# Designing a nanobody against a DUF465 protein

The target was a bacterial DUF465 domain-containing protein.

Target sequence: MLHEYRELIAELRQNDNHFARLFDEHNSLDEEIKRMESDAAVVANSQADIDRKKREKLALKDKIYDYLRKKEAERG

Starting nanobody, numbered sequentially along the chain: QVQLVESGGGLVQAGGSLRLSCAASGSISSNSSMGWYRQAPGKQRELVAAIFSGGNTDYADSVKGRFTLSRDNAKNTVYLQMNSLKPEDTAVYYCNVIGSSAYWGQGTQVTVSS

Backbone model:
């Protein structure tokens, strides 16, 4: 599934600013979640924030896949 | 500990130019996507210029042709060259990693007088 889009992702990251923004927003949120989970005080005190950010990341991932499907369909 | 420090703001007359700097310290990669945002009083913060992780740039329609984002990877710094400034460009300008809530600084005030 993801490997089927590998070449399209590489192209859109360079050539489609809307996709580039979505992709980079997803990666930034992913990195933020990793930083929060690596901090024992944050895990102990802010698990609800981590869980909310994980749901946001999933929503971004869904938008990315919907956009990829749309772009794939446009190419025939 | 990661910090972004904006500088270069000031008071300028309409038609003038300013160059903003965003100096990054800490663990922010020189390959990270970066954006310039602005917030006028009573308005929401809006993205006005971006450089994405692939190196491509984008601009809000209201600033296209007038603002230019550039990046100096050796200095871990991004710049915003603002030309042909208008009173409606008056705002506090911030930089941040695209999509991050983690690194907001105090910003730099830009005031454009008529």
């Amino acid at each position: 599934m993801l490997h089927e889009y590998r070449e399209l992702i590489a192209e859109l990251r360079q050539n489609d600013n809307h996709f580039a923004r979505l992709f980079d927003e997803h990666n930034s949120l992913d990195e933020e979640i990793k930083r929060m989970e690596s901090d024992a005080a944050v895990v102990a005190n802010s698990q609800a924030d981590i869980d909310r950010k994980k749901r946001e990341k999933l929503a971004l991932k869904d938008k990315i896949y919907d956009y990829l499907r749309k772009k794939e369909a446009e190419r025939g | 500990q990661v910090q972004l420090v904006e500088s270069g703001g000031g008071l300028v007359q309409a038609g003038g130019s300013l160059r903003l700097s965003c100096a990054a310290s800490g663990s922010i990669s020189s390959n990270s996507s970066m954006g310039w945002y602005r917030q006028a009083p009573g308005k929401q913060r809006e993205l006005v210029a971006a450089i994405f992780s692939g190196g491509n740039t984008d601009y809000a329609d209201s600033v296209k042709g007038r603002f230019t984002l550039s990046r100096d990877n050796a200095k871990n710094t991004v710049y915003l060259q603002m030309n042909s400034l208008k009173p409606e460009d008056t705002a506090v300008y911030y930089c941040n990693v695209i999509g991050s809530s983690a690194y907001w600084g105090q910003g730099t005030q830009v005031t454009v007088s008529s």

Nothing was measured at the bench, and every structure and effect on binding described here was predicted by a model.

## The CDR2 and CDR3 loops

The first trial combined Ser53Asn and Gly99Lys in the binder. Ser53 had hydrogen-bonded to the target's Arg13 and Asp24, while Gly99 only grazed its Glu25 and Ser28. In silico, affinity declined relative to the starting design, which remained the working design. The nanobody docked differently, with Asn53 bonding to target Asp62 and Arg69 and Lys99 forming a salt bridge with Asp62. These new bonds apparently did not compensate for the original ones.

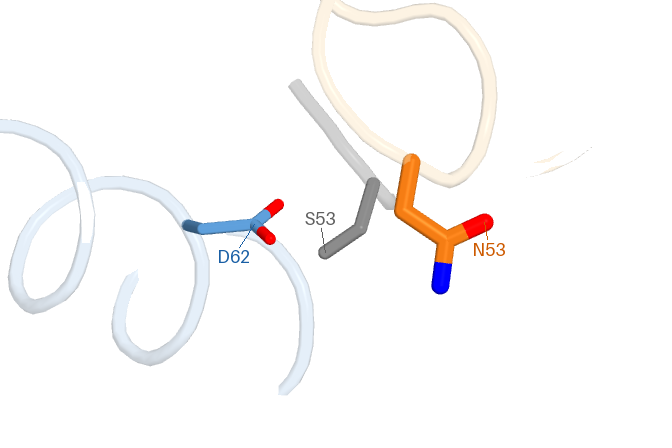
Ser53Asn near target Asp62, with the old binder laid onto the new pose (old side chain gray, new one orange, target residues blue). The close-ups each come from a single predicted structure, whose polar contacts are dashed; the text follows the consensus of the predictions, so the two can differ.

The next trial paired Asp58Gln with Ser100Trp. Asp58 had rested against the target's Asn17, and Ser100 had brushed its Ser28 and Glu32. Predicted binding improved, and this variant became the working design. Gln58 kept the Asn17 contact, while Trp100 lay across target Ser28, Glu32 and Arg35 and hydrogen-bonded to the Ser28 backbone. Arg35 also gained contacts with binder Val2 and Ser27, though it lost a bond to Tyr103. An indole can cover the aliphatic stems of charged side chains while donating a hydrogen bond, but the gain could not be assigned to either mutation alone.

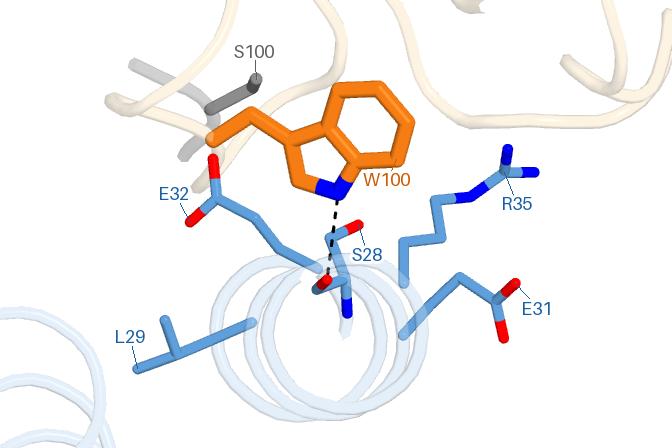
Ser100Trp beside target Ser28, Glu32 and Arg35.

Phe52Ile and Val97Leu followed. Phe52 had sat against the target's Asn17, Ala20 and Arg21, whereas Val97 scarcely reached its Ser28. The variant was predicted to bind much more loosely, and the model could not place it reliably. Losing the flat ring was a plausible cause, although Leu97 may have contributed.

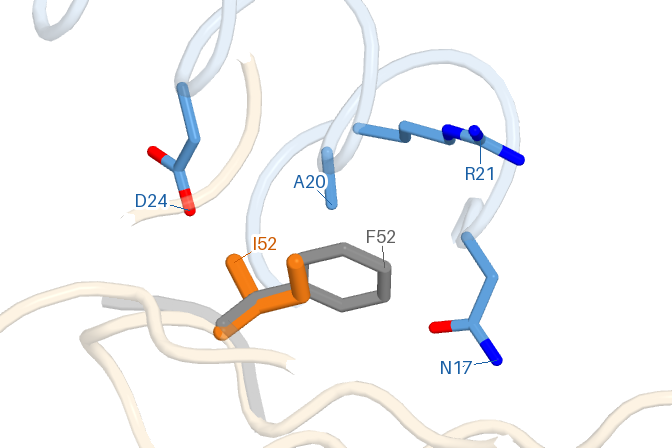
Phe52Ile laid onto the earlier pose, near target Asn17, Ala20 and Arg21.

## Around target Ser28, Glu32 and Arg35

Ser27Trp and Ile98Tyr were tried together. Ser27 had bonded to the target's Arg35 through both side chain and backbone, and the Ile98 backbone had bonded to its Ser28. All told, the variant was expected to bind far more weakly. No dependable binding arrangement emerged. Either bulky ring might have crowded the interface and disturbed those bonds.

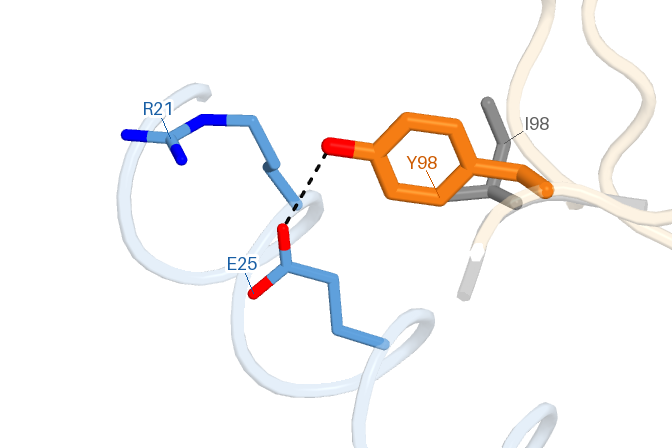
Ile98Tyr with target Arg21 and Glu25.

Trp100Thr replaced the ring that spanned the target's Ser28, Glu32 and Arg35. Computed affinity fell far below that of the working design, and the position of the nanobody became uncertain. Threonine, like the original serine, is probably too small to cover this patch. This single mutation supported an important role for Trp100.

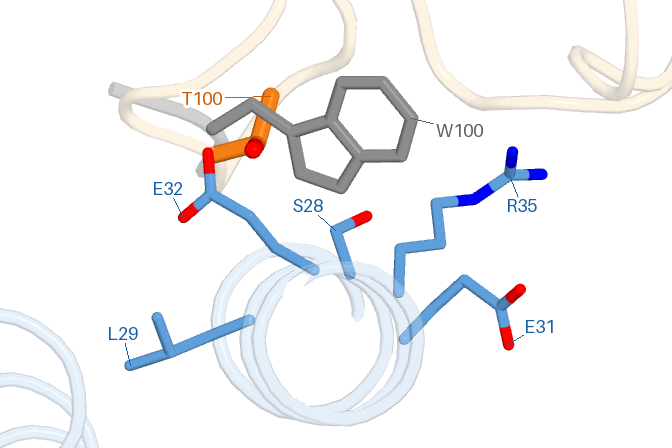
Trp100Thr laid onto the earlier pose, near target Ser28, Glu32 and Arg35.

Another trial joined Gln58Asn to Tyr103Ile. Gln58 had leaned on the target's Asn17, and Tyr103 on its Glu32. Modelled binding deteriorated. The nanobody took a different pose, in which Asn58 met target Asn45, Ser46 and Asp49 and Ile103 found no stable partner. Contacts in two loops had changed at once, so either could have prompted the move.

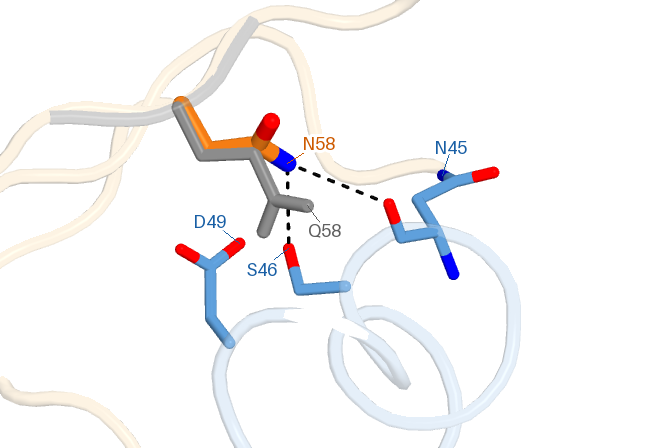
Gln58Asn near target Asn45, Ser46 and Asp49, with the old binder laid onto the new pose.

## The polar contacts of CDR1 and CDR2

Ser53Lys and Asn56Ala altered two hydrogen-bonding residues. Ser53 had linked the target's Arg13 and Asp24, and Asn56 had bonded to its Asn17 and the Arg13 backbone. With both mutations, the binder was predicted to hold the target much more loosely. Lys53 kept the backbone bond to Asp24 but brought a positive charge close to Arg13, and Ala56 hardly reached Asn17. Three other binder contacts vanished: Phe52 with target Asn17, Gly54 with Gln14, and the Ser27 side chain with Arg35. Repulsion and missing hydrogen bonds offered a likely explanation.

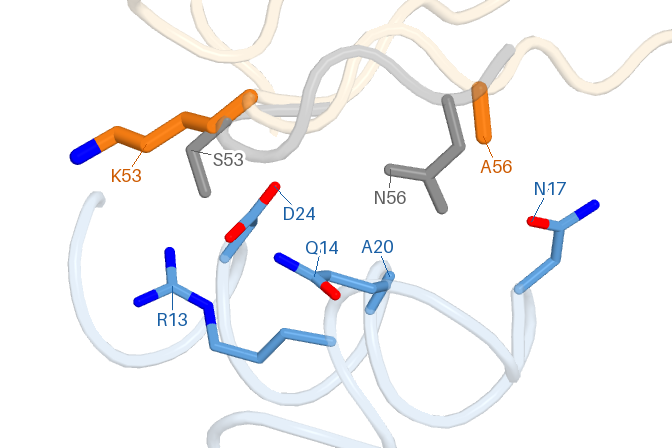
Ser53Lys and Asn56Ala near target Arg13, Asn17 and Asp24.

Ile28Leu changed a binder residue that only skimmed the target's Arg35. All told, predicted binding was about the same, and the working design was kept. Leu28 made equally little contact, so swapping similar hydrophobic side chains at this edge probably mattered little.

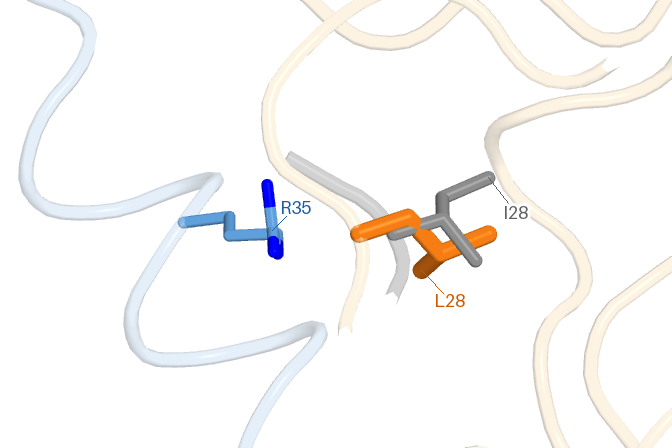
Ile28Leu near target Arg35.

Ser27Asp came with Asn56Phe. Ser27 had bonded to the target's Arg35, and Asn56 to its Arg13 and Asn17. In silico, affinity dropped sharply. In a different pose, Asp27 formed a salt bridge with target Arg21, and Phe56 settled against Met36 and Val42. Phenylalanine cannot reproduce asparagine's hydrogen bonds, which may have helped dislodge the binder, though Asp27 could also have done so.

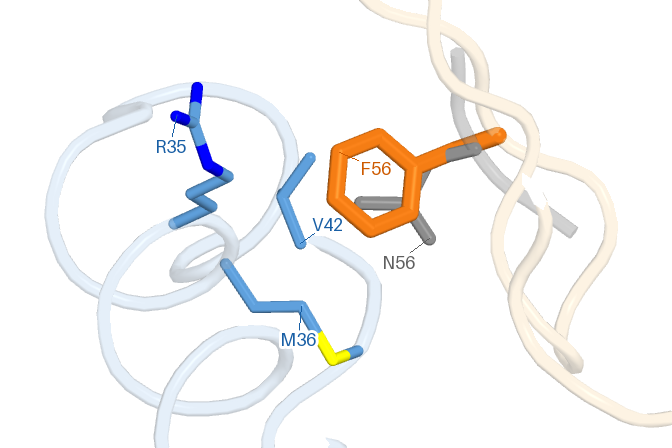
Asn56Phe near target Met36 and Val42, with the old binder laid onto the new pose.

## The ends of the interface

Tyr103Ala removed the binder ring lying against the target's Glu32. Predicted binding deteriorated greatly. Ala103 made no lasting contact, the pose shifted, and binder Val2 and Ser27 lost hold of target Arg35. Since isoleucine had also lost contact here, the tyrosine seemed to brace this end of the interface.

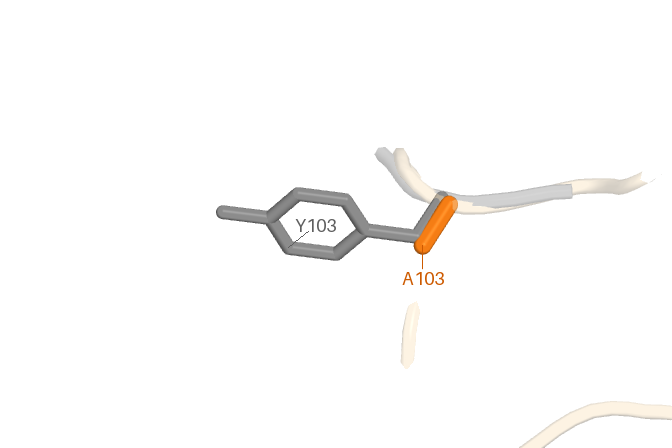
Tyr103Ala, with the old binder laid onto the new pose and no target residue close enough to be drawn.

Ser33Ala was combined with Asn56Gln. Ser33 had touched the target's Asp24, and Asn56 had bridged its Arg13 and Asn17. The resulting binder was expected to bind far less tightly. Ala33 still touched Asp24, while Gln56 bonded to the backbone of target Arg13 and Gln14 but no longer to Asn17. The three supporting contacts lost with Ser53Lys and Asn56Ala disappeared again. The longer amide may have misaligned CDR2, although its effect was not isolated.

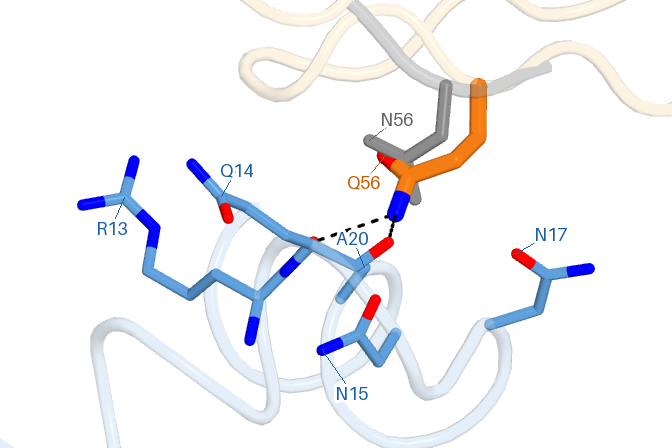
Asn56Gln near target Arg13, Gln14 and Asn17.

Gln58Thr shortened the binder side chain resting on the target's Asn17. All told, modelled binding was weaker. Thr58 left Asn17 and only grazed target Ser46 and Asp49, and the same three supporting contacts were lost. Length alone could not explain this, because the short starting aspartate had also reached Asn17.

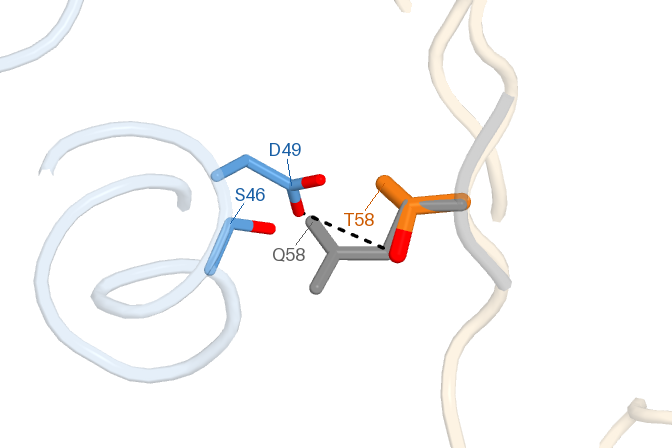
Gln58Thr near target Ser46 and Asp49, with the old binder laid onto the new pose.

Gln58Ser was then paired with Gly99Gln. Gln58 had contacted the target's Asn17, and Gly99 had lain just within reach of its Glu25, Leu29 and Glu32. Computed affinity declined steeply, and no trustworthy pose was found. Serine may have given up the Asn17 contact, or a side chain at position 99 may have crowded the target helix.

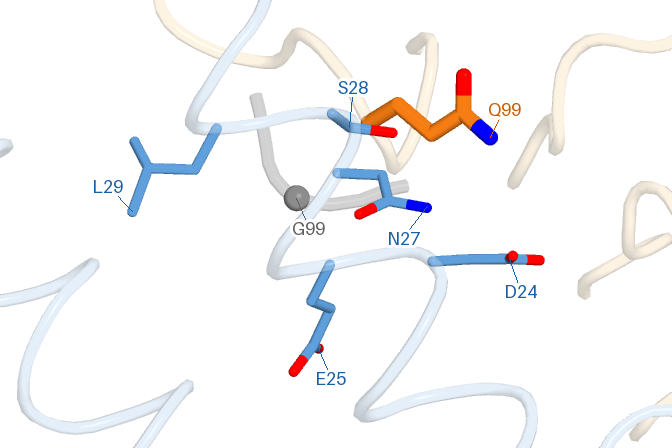
Gly99Gln laid onto the earlier pose, near target Glu25, Ser28 and Leu29.

## Binder positions 102 and 52

Ala102Tyr enlarged a binder residue that touched the target's Glu32 and Met36 and bonded to Glu32 through its backbone. Predicted binding improved, and the variant became the working design. Tyr102 kept those contacts, extended to target Val42 and Ser46, and hydrogen-bonded to Ser46. Neighboring Tyr103 gained contacts with target Arg35 and Met36. Tyrosine probably suited this spot because its ring could cover hydrophobic surface while its hydroxyl reached a polar partner.

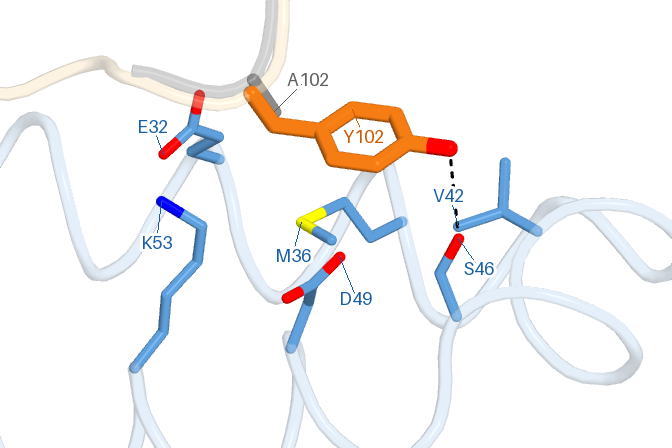
Ala102Tyr among target Glu32, Met36, Val42 and Ser46.

Phe52His changed the binder ring set against the target's Asn17, Ala20 and Arg21. This variant was predicted to bind much more loosely. Of those partners, His52 retained only Arg21, and the backbone bonds from binder Gly54 to target Gln14 and from Thr57 to Asn17 were lost. A few new contacts elsewhere did not compensate. The smaller, more polar ring probably supported CDR2 less well.

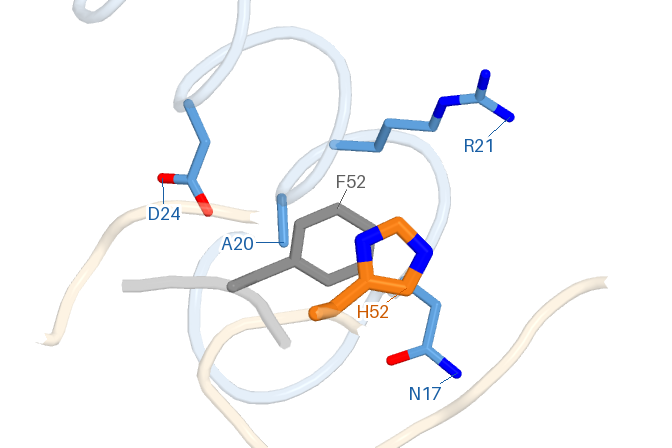
Phe52His beside target Asn17, Ala20 and Arg21.

Phe52Trp put a larger ring against the same three target residues. All told, the variant was expected to bind more weakly than the working design. Trp52 contacted target Arg21 and Asp24 but left Asn17 and Ala20. The same two backbone bonds broke, although binder Ser33 gained a bond to Asp24. Taken with histidine and isoleucine, this suggested that the site called for phenylalanine's particular size and shape.

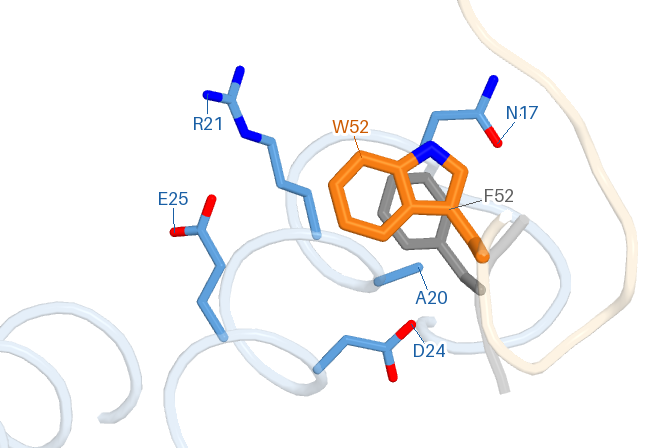
Phe52Trp beside target Asn17, Ala20, Arg21 and Asp24.

## What this target wants from a binder

The best design carried Asp58Gln, Ser100Trp and Ala102Tyr. It was predicted to bind far better than the starting nanobody, with a confidently modelled interface.

Final sequence: QVQLVESGGGLVQAGGSLRLSCAASGSISSNSSMGWYRQAPGKQRELVAAIFSGGNTQYADSVKGRFTLSRDNAKNTVYLQMNSLKPEDTAVYYCNVIGWSYYWGQGTQVTVSS

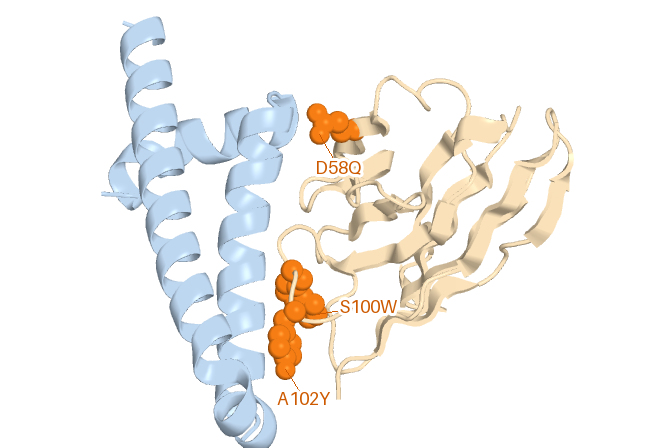
The final complex, with the target pale blue, the binder pale orange and the side chains that differ from the start as orange spheres.

The predictions favored a close fit in CDR2. Binder position 52 did best with phenylalanine against target Asn17, Ala20 and Arg21. The small polar Ser53 and Asn56 supplied hydrogen bonds to target Arg13, Asp24 and Asn17, though neither was mutated alone. Glutamine at 58 kept contact with Asn17.

In CDR3, the predictions favored large aromatics that covered helical surface. Trp100 lay over target Ser28, Glu32 and Arg35, Tyr102 reached Met36, Val42 and Ser46, and Tyr103 rested on Glu32, Arg35 and Met36.

They argued against shrinking those aromatics, replacing Phe52 or putting threonine at 58. Paired mutations also counseled caution over positive charge near target Arg13, added bulk at binder positions 98 and 99, and changes to Ser27. New salt bridges brought no predicted benefit when the rest of the binder left its original pose.